A surface that mixes aromatic rings with charged side chains poses a chemical problem: a binder has to cover the rings without stranding charges away from water. The site here, on a nucleotidyltransferase from Flavobacteriales, is such a surface, built from helices and adjoining loops.

Target sequence: MDYKIESKNIEHPLLKPVLEDLIPVFEKRGIKFYIIGAVARDIILDLHNEKSSRVTMDLDLAIAISHWDDFKNISVDILSLSNFTKDPNQQQRFLFREKFQVDIVPYGSIKDQDDKIYWPPDESFAMSVIGFEEAEQNLISINLDNELHFDIVSLEGVFLLKLFAWKDRFRKTSKDAEDLGFILNNYLHINRDISYTEPYNKVYDLEDFTELRAGAIILGIKLNEMLSNSPPVKAKVKSLLEEDLKIEESSKLFNQIIETNNNLKFDDVAEAIALIDEELS

Starting minibinder sequence: DFTEFDPNGNSEELFEAYLEELGELSEEDQAFADKILRSIRRAKENGASPGKARAISYRLDVFAYRQQ

Predicted starting complex, target first:
């Protein structure tokens, strides 16, 4: 089922031109991709008549490849287009019209058992792609302006990827925690249509119902489903959440969430995270 | 506004009036409305915690949204 959006409603003015160029490149090579990160979040918000508090000019894509030659070949094709250049410092990064960042992160059989990829030729640059295969399980199909068809990560997939991104970079930025808190705040509202179906409808029987608690339970159920075939990744998610729950007020995650989401209290965030952890069986 | 549940008010009557205005509902929406009515009646008979009252209000709000 394709969800229809209009480019005029998305605050990414170069998104459509970039996709018009990139989609044929990926189709020619038979390479599947999906959009992640802030663009995916903003499209999901638009589908539910919500707006983001931040504007971004970045586009982040995930591509499934079986060999590094696939990445080499698409890179050559992309750079043959008149509007693209390669960022000299970031292996995954291209620039559209010299300013719009387009990150293309490869995953798939090229990753090791620890969900890391090593960029050729010298393999001195490692990147974690944990969660990308799992997030691929629940993609949302988009039809932009009745012209362009592509997939984006689900909101629970954004949560999964942001959680791991937070672990990697929380010392440098609070933006991942900000996005996690935004998802916690809005998850029930965005998923209100399914909240009345099994098994999600149990949230309405809570004696201590809040939108935050109910959203956390539904998010936890959806994450558990997404991770059902990936016990090692599920275990890593649980370990991350439980570490922050154990250290209570010393949690960097919970403190960054409340610092960037002024309507959330520490105890409410901790309880929401505990409810998510409980649903991960 | 019937979407703000009042355990001491007339929320049941307001919601029933809204349902009458809508006419026939899908099987799914009828089951949904029935669950809301049962929750309102239990809250009036037995009392409701603040959390139970919020849950009823949210159910009412989502029901109204689905009819748009």
């Amino acid at each position: 089922m394709d969800y229809k959006i209009e480019s005029k409603n998305i605050e990414h003015p170069l998104l459509k031109p970039v996709l018009e160029d990139l989609i044929p490149v990926f189709e020619k090579r038979g390479i599947k991709f999906y959009i992640i990160g802030a663009v995916a979040r903003d499209i999901i918000l638009d589908l539910h008549n919500e707006k983001s508090s931040r504007v971004t000019m970045d586009l982040d894509l995930a591509i499934a490849i079986s060999h590094w030659d696939d990445f080499k070949n698409i890179s050559v094709d992309i750079l043959s287009l008149s509007n693209f250049t390669k960022d000299p410092n970031q292996q995954q990064r291209f620039l559209f019209r010299e300013k719009f960042q387009v990150d293309i992160v490869p995953y798939g059989s090229i990753k090791d058992q620890d969900d890391k990829i090593y960029w050729p030729p010298d393999e001195s640059f490692a990147m974690s792609v944990i969660g990308f295969e799992e997030a691929e399980q629940n993609l949302i199909s988009i039809n932009l302006d009745n012209e362009l068809h592509f997939d984006i990560v689900s909101l629970e997939g954004v949560f999964l990827l942001k959680l791991f991104a937070w672990k990697d970079r929380f010392r440098k930025t609070s933006k991942d925690a900000e996005d996690l808190g935004f998802i916690l705040n809005n998850y029930l509202h965005i998923n209100r249509d399914i909240s009345y179906t099994e098994p999600y409808n149990k949230v309405y029987d809570l004696e201590d119902f809040t939108e935050l608690r109910a959203g956390a339970i539904i998010l936890g159920i959806k994450l558990n489903e997404m991770l059902s075939n990936s016990p090692p990744v599920k275990a890593k998610v649980k370990s991350l959440l439980e570490e922050d729950l154990k250290i209570e007020e010393s949690s960097k995650l919970f403190n960054q969430i409340i610092e960037t989401n002024n309507n959330l209290k520490f105890d409410d965030v901790a309880e929401a995270i505990a409810l998510i952890d409980e649903e991960l069986s | 506004d019937f979407t703000e549940f009042d355990p001491n008010g007339n929320s049941e009557e307001l919601f029933e009036a809204y349902l009458e205005e809508l006419g026939e509902l899908s099987e799914e929406d009828q089951a949904f409305a029935d669950k809301i009515l049962r929750s309102i009646r239990r809250a009036k008979e037995n009392g409701a915690s603040p959390g139970k009252a919020r849950a009823i209000s949210y159910r009412l709000d989502v029901f109204a949204y689905r009819q748009q």

Every structure and binding outcome described here is a computer prediction, not a measurement. Each design is made from, and compared with, the best one so far, called the reference. Residues numbered up to 68 belong to the binder, and those from 188 onward to the target.

The first design carries Arg59Met, in the binder's third helix, where arginine lies against the target's Tyr204. This variant is predicted to perform far better than the starting design and becomes the reference. Met59 keeps the Tyr204 contact, and the binder's Lys35 gains a salt bridge to Asp205. Methionine probably suits the spot because it can cover the ring without burying a charge.

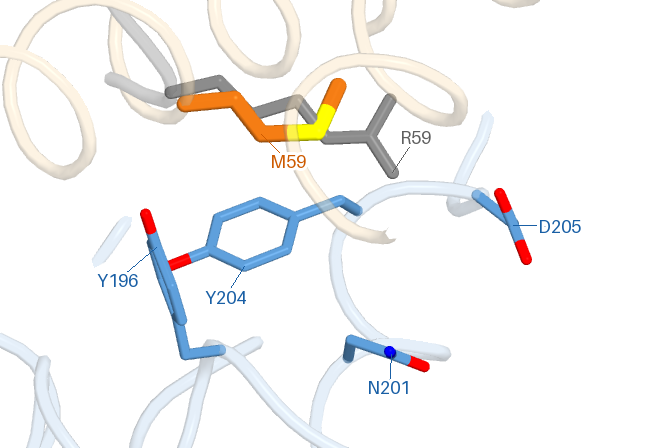
Arg59Met near the target's Tyr196, Asn201, Tyr204 and Asp205, with the old side chain gray, the new one orange and target residues blue. Throughout, dashed lines are the polar contacts of just the one model drawn; the text counts only contacts that most of the models share.

Arg54Trp, also in helix 3, replaces an arginine that rests on the target's Phe209 and hydrogen bonds to its backbone. The predicted effect on binding is a reduction. Trp54 touches Phe209 and Thr210 but lacks the hydrogen bond, which suggests that extra nonpolar surface cannot make up for a polar link to this loop.

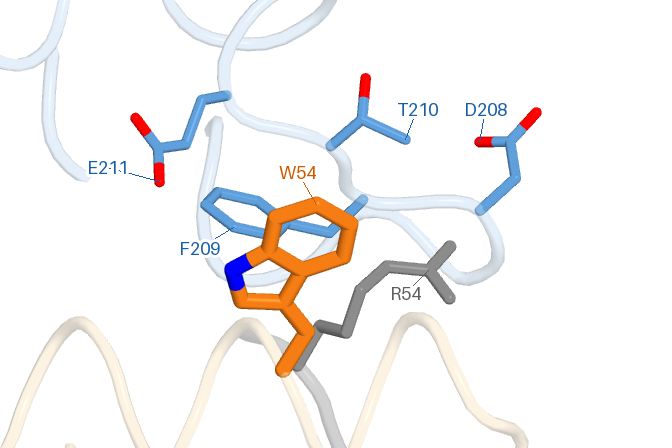
Arg54Trp beside the target's Asp208, Phe209, Thr210 and Glu211.

Consider Phe32Tyr, in helix 2, where the reference's phenylalanine contacts both Tyr196 and Tyr204 of the target. The change is expected to hurt binding badly. Tyr32 retains only Tyr196. The added hydroxyl may be hard to fit between these rings, or costly to remove from water.

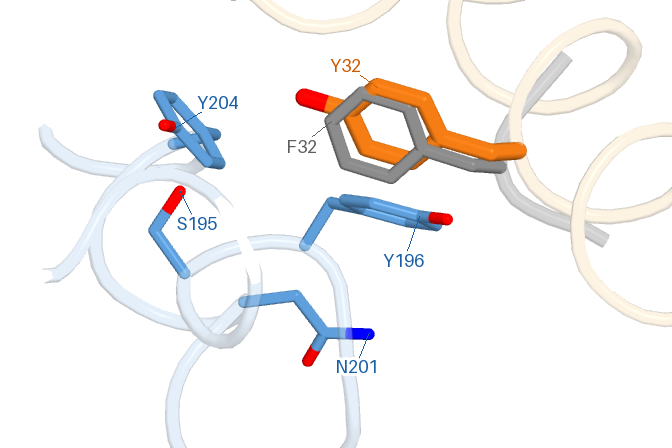
Phe32Tyr with the target's Ser195, Tyr196, Asn201 and Tyr204.

The next design combines Glu28Asn, Lys35Gln, Arg54Ile and Val62Glu. In the reference, Glu28 touches Tyr196 and Thr197, Lys35 touches Asn201 and pairs with Asp205, Arg54 holds Phe209, and Val62 sits on Tyr196. Predicted affinity is much worse. Asn28 has no stable contact, Gln35 trades the salt bridge for a hydrogen bond to the Asn201 backbone, Ile54 loses the bond to Phe209, and Glu62 puts a charge against Tyr196. The binder's Tyr58 gains hydrogen bonds, but these apparently do not offset the losses, whose individual costs cannot be separated.

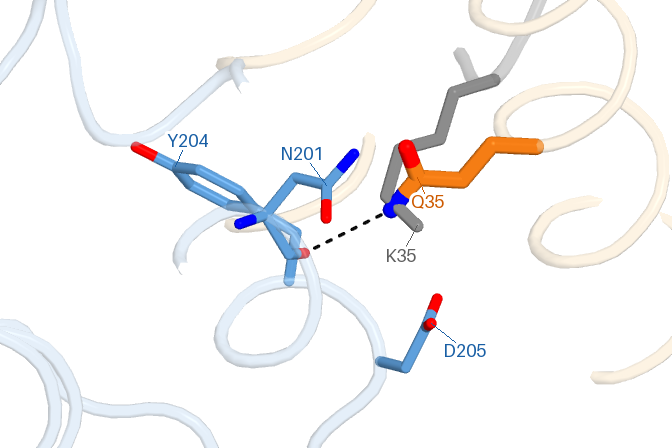
Lys35Gln near the target's Asn201, Tyr204 and Asp205.

Phe32Val returns to the ring that spans Tyr196 and Tyr204. With valine in place, modelled binding falls, though less steeply than with tyrosine. Val32 reaches only Tyr196. Taken together, the two replacements suggest that this position needs both the reach of phenylalanine and its wholly nonpolar tip.

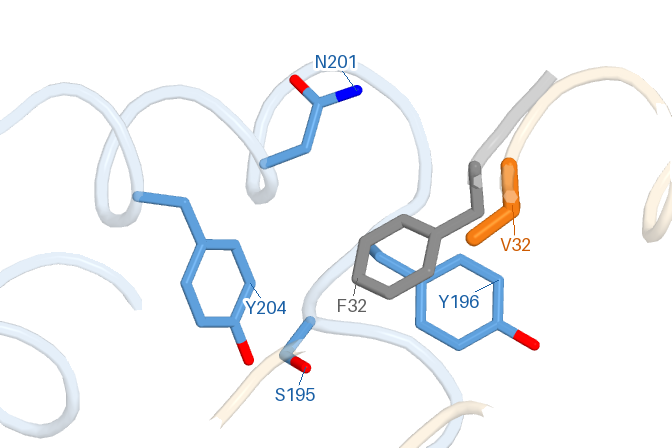
Phe32Val with the target's Ser195, Tyr196, Asn201 and Tyr204.

Glu16Leu in helix 1 is joined by Ala53Val, Met59Arg and Asp61Arg in helix 3. Of the old residues, only Met59 has a steady contact, with Tyr204. The set greatly weakens predicted binding. No reliable bound arrangement emerges, so there are no new contacts to interpret. Undoing Arg59Met is a plausible contributor, but the other changes may matter too.

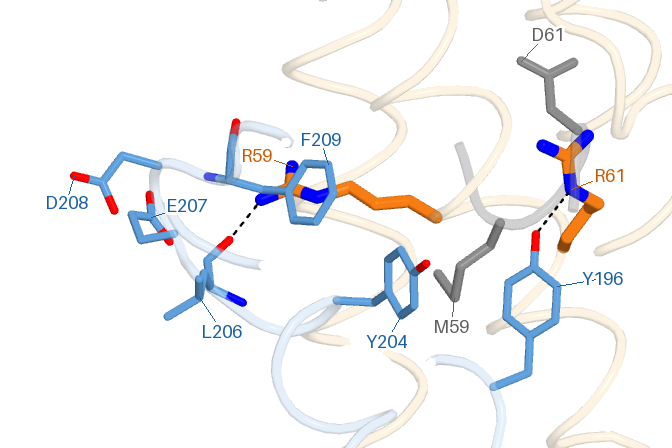
Met59Arg and Asp61Arg, shown with the target's Tyr196, Tyr204 and Leu206 through Phe209.

Another design brings together Glu24Asp, Glu28Ala, Lys35Arg and Val62Thr. Glu24 is in a loop with no lasting target contact, Glu28 touches Tyr196 and Thr197, Lys35 meets Asn201 and Asp205, and Val62 lies on Tyr196. The variant is predicted to perform on par with the reference, which is retained. Ala28 only grazes Tyr196, while Arg35 keeps the salt bridge and hydrogen bonds to Asn201. Thr62 stays on Tyr196 and hydrogen bonds to Arg192, which also pairs with the binder's Asp61. The changes may each be mild, or gains and losses may cancel.

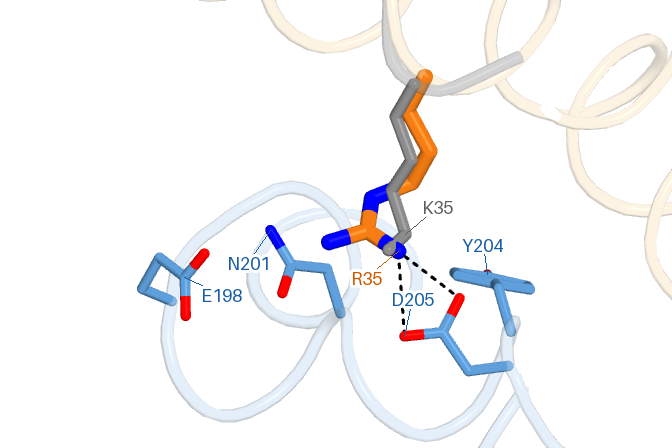
Lys35Arg near the target's Glu198, Asn201, Tyr204 and Asp205.

Thr3Phe alters a loop residue near the binder's N terminus that has no regular contact with the target. Its computed effect on binding is neutral, and it is not kept. Phe3 finds no partner either, so the added ring presumably has nothing to contribute.

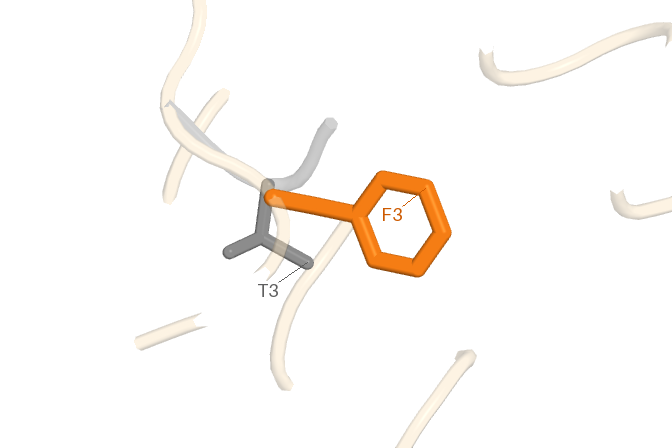
Thr3Phe, with no target residue close enough to be drawn.

Now take Lys35Arg alone, replacing the helix 2 lysine that touches Asn201 and pairs with Asp205. It makes no real difference to predicted binding, and lysine stays. Arg35 preserves both interactions, so either long, positive side chain appears to serve. Phe32 loses contact with Tyr204 here without an evident penalty, a sign that this contact alone does not explain the results at position 32.

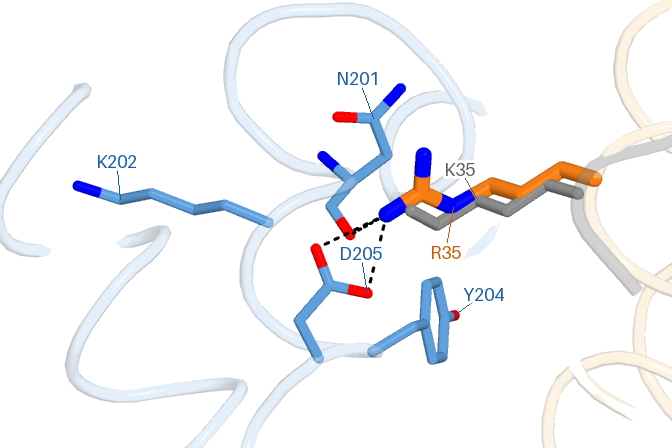
Lys35Arg with the target's Asn201, Lys202, Tyr204 and Asp205.

Phe32Tyr reappears alongside Lys35Pro, Arg54Glu and Val62Tyr. The old residues contact, respectively, the two target tyrosines, Asn201 and Asp205, Phe209, and Tyr196. Expected affinity is far lower. Tyr62 spreads over Arg192, Asp193 and Tyr196 and hydrogen bonds to Asp193, but Tyr32 misses Tyr204, Pro35 leaves the interface, and Glu54 loses the backbone bond. Phe32Tyr is already costly alone and proline tends to disrupt helices, so the result says little about Tyr62 itself.

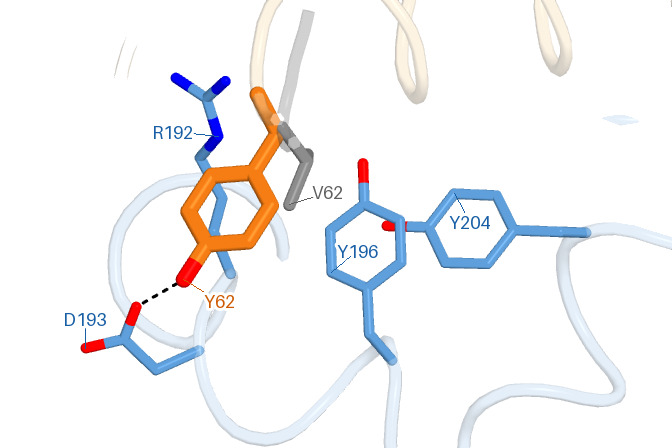
Val62Tyr beside the target's Arg192, Asp193, Tyr196 and Tyr204.

Phe63His changes a helix 3 ring that leans on the target's Tyr196. With histidine in place, predicted binding falls sharply. His63 makes no steady contact with the target. A smaller, more polar ring is probably a poor substitute in the nonpolar cluster around Tyr196.

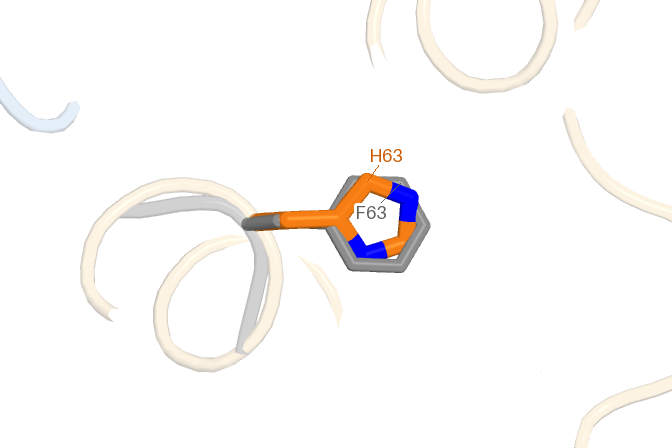
Phe63His, with the old binder laid onto the new pose and no target residue near enough to be drawn.

Asn10Asp, Glu28Val, Tyr58Phe and Tyr65Arg are tried together. Asn10, in helix 1, has no stable target contact, Glu28 touches Tyr196 and Thr197, Tyr58 lies among Leu188, Tyr204, Phe209 and Glu211, and Tyr65 rests on and hydrogen bonds to Arg192. The combination strengthens predicted binding and becomes the reference, with all four changes carried forward. Asp10 stays out of contact, Val28 sits on Tyr196, and Phe58 keeps the same neighbors as tyrosine. Removing polar groups at 28 and 58 may suit these largely nonpolar surroundings, though no change is isolated. Arg65 lies against Arg192, a like-charge pairing that offers no obvious explanation for the gain.

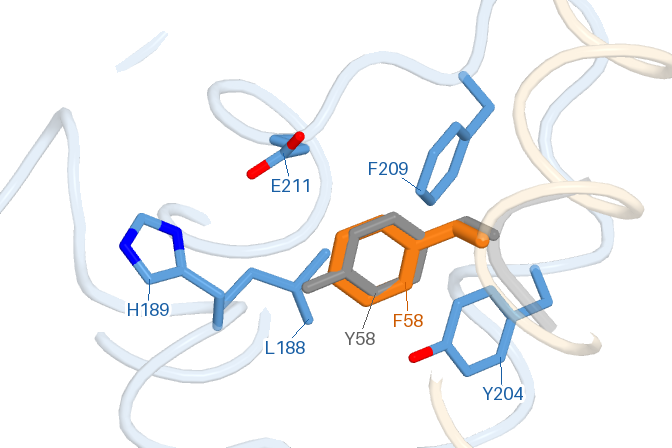
Tyr58Phe among the target's Leu188, His189, Tyr204, Phe209 and Glu211.

The following design has Asp29Glu, Ser49Phe, Ala55Gly and Phe58Tyr. Asp29 in helix 2 hydrogen bonds to Tyr196, Ser49 in a loop bonds to the Glu207 backbone, Ala55 sits against Tyr204 and Phe209, and Phe58 occupies the neighboring pocket. The variant is predicted to perform worse than the reference. Glu29 and Phe49 lose the hydrogen bonds, Gly55 hardly reaches the rings, and the binder's Lys52 loses its salt bridge to Glu207. Tyr58 keeps the pocket contacts. With so much lost elsewhere, this is not a clean comparison of tyrosine and phenylalanine.

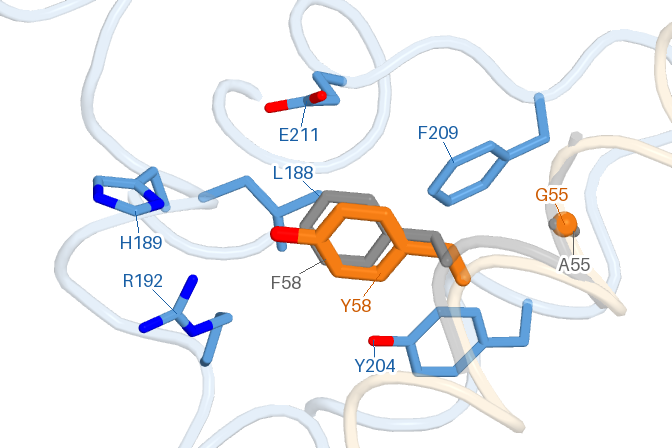
Phe58Tyr and Ala55Gly with the target's Leu188, Arg192, Tyr204, Phe209 and Glu211.

Lys35Phe, Phe58His, Asp61Lys and Arg66Gln make up the next set. Lys35 pairs with Asp205, Phe58 fills its pocket, Asp61 just brushes Arg192, and Arg66 pairs with Asp193 while resting on Tyr196. The modelled effect on binding is a large reduction. Phe35 touches Tyr196, Asn201 and Tyr204, His58 bonds to Glu211 but loses Tyr204, Lys61 has no partner, and Gln66 shifts to Arg192. Giving up the salt bridges at 35 and 66 and making position 58 more polar could all contribute.

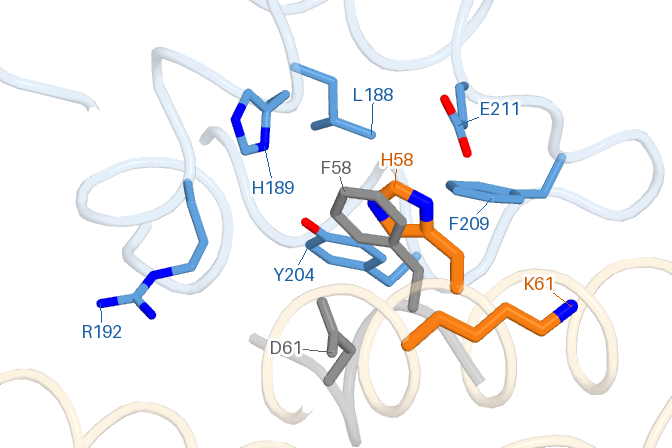
Phe58His and Asp61Lys with the target's Leu188, Arg192, Tyr204, Phe209 and Glu211.

Consider Asp61Phe by itself, at a helix 3 position that makes only glancing contact with Arg192. It is predicted to hurt binding severely. Phe61 has no stable contact, and Arg65 no longer rests on Arg192. The contacts hardly account for so large a drop. One possibility is that the aspartate's negative charge eases the approach of the binder's Arg65 to the target's Arg192.

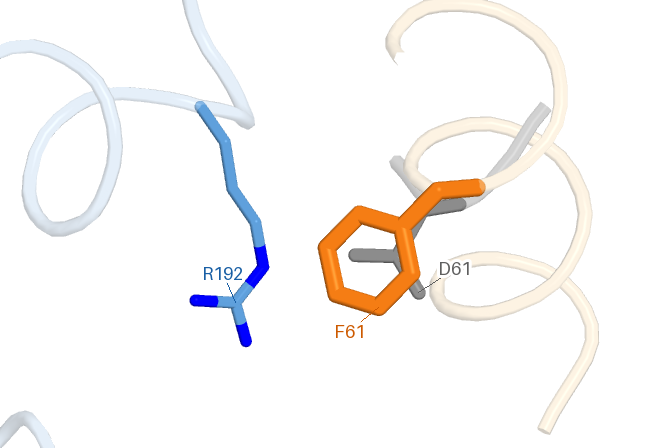
Asp61Phe near the target's Arg192.

Lys35Tyr puts an aromatic residue in place of the lysine that touches Asn201 and pairs with Asp205. Computed affinity is much worse. Tyr35 hydrogen bonds to Asp205, but the salt bridge is gone, as are the contacts of Phe32 with Tyr204, Lys52 with the Asp205 backbone and Arg65 with Arg192. Since arginine is tolerated here, a flexible, positive side chain seems to offer something that a neutral hydrogen bond donor does not.

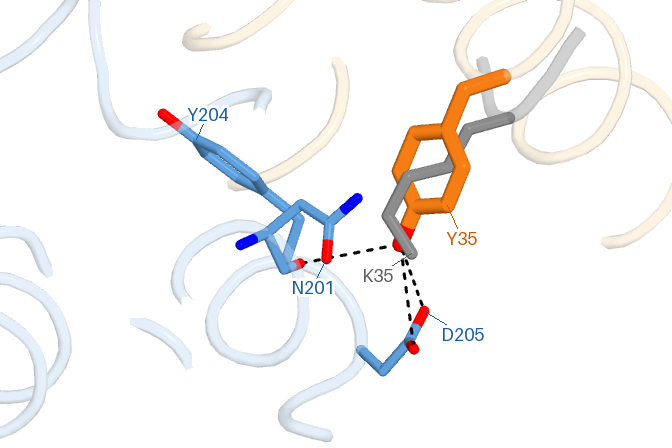
Lys35Tyr beside the target's Asn201, Tyr204 and Asp205.

The best design overall carries Arg59Met together with Asn10Asp, Glu28Val, Tyr58Phe and Tyr65Arg. It is predicted to bind far better than the starting design, and its interface is modelled with confidence.

Final sequence: DFTEFDPNGDSEELFEAYLEELGELSEVDQAFADKILRSIRRAKENGASPGKARAISFMLDVFARRQQ

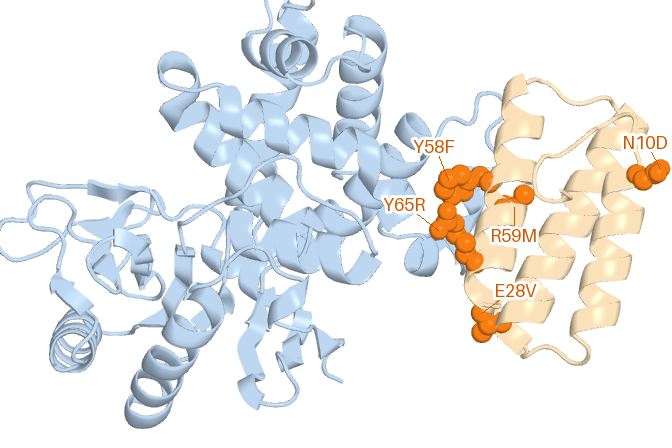
The whole final complex, with the target pale blue, the binder pale orange and the side chains that differ from the start as orange spheres.

The predictions favor a binder that covers the target's Tyr196, Tyr204 and Phe209 with nonpolar side chains from helices 2 and 3. The clearest preferences are phenylalanine at 32 and 63 and methionine over arginine at 59. Val28, Ala55, Phe58 and Val62 complete the patch, although they are varied only in combinations.

Around that core, the predictions favor lysine or arginine at 35 facing Asp205, arginine at 54 bonding to the Phe209 backbone, and aspartate at 61 near Arg192. The best design also has Asp29 bonding to Tyr196, Ser49 and Lys52 holding the Glu207 loop, and Arg66 pairing with Asp193, none of them tested alone. The changes to avoid, on this computed evidence, are polar or undersized replacements for the core phenylalanines and bulky aromatics in place of the charged residues at 35, 54 and 61.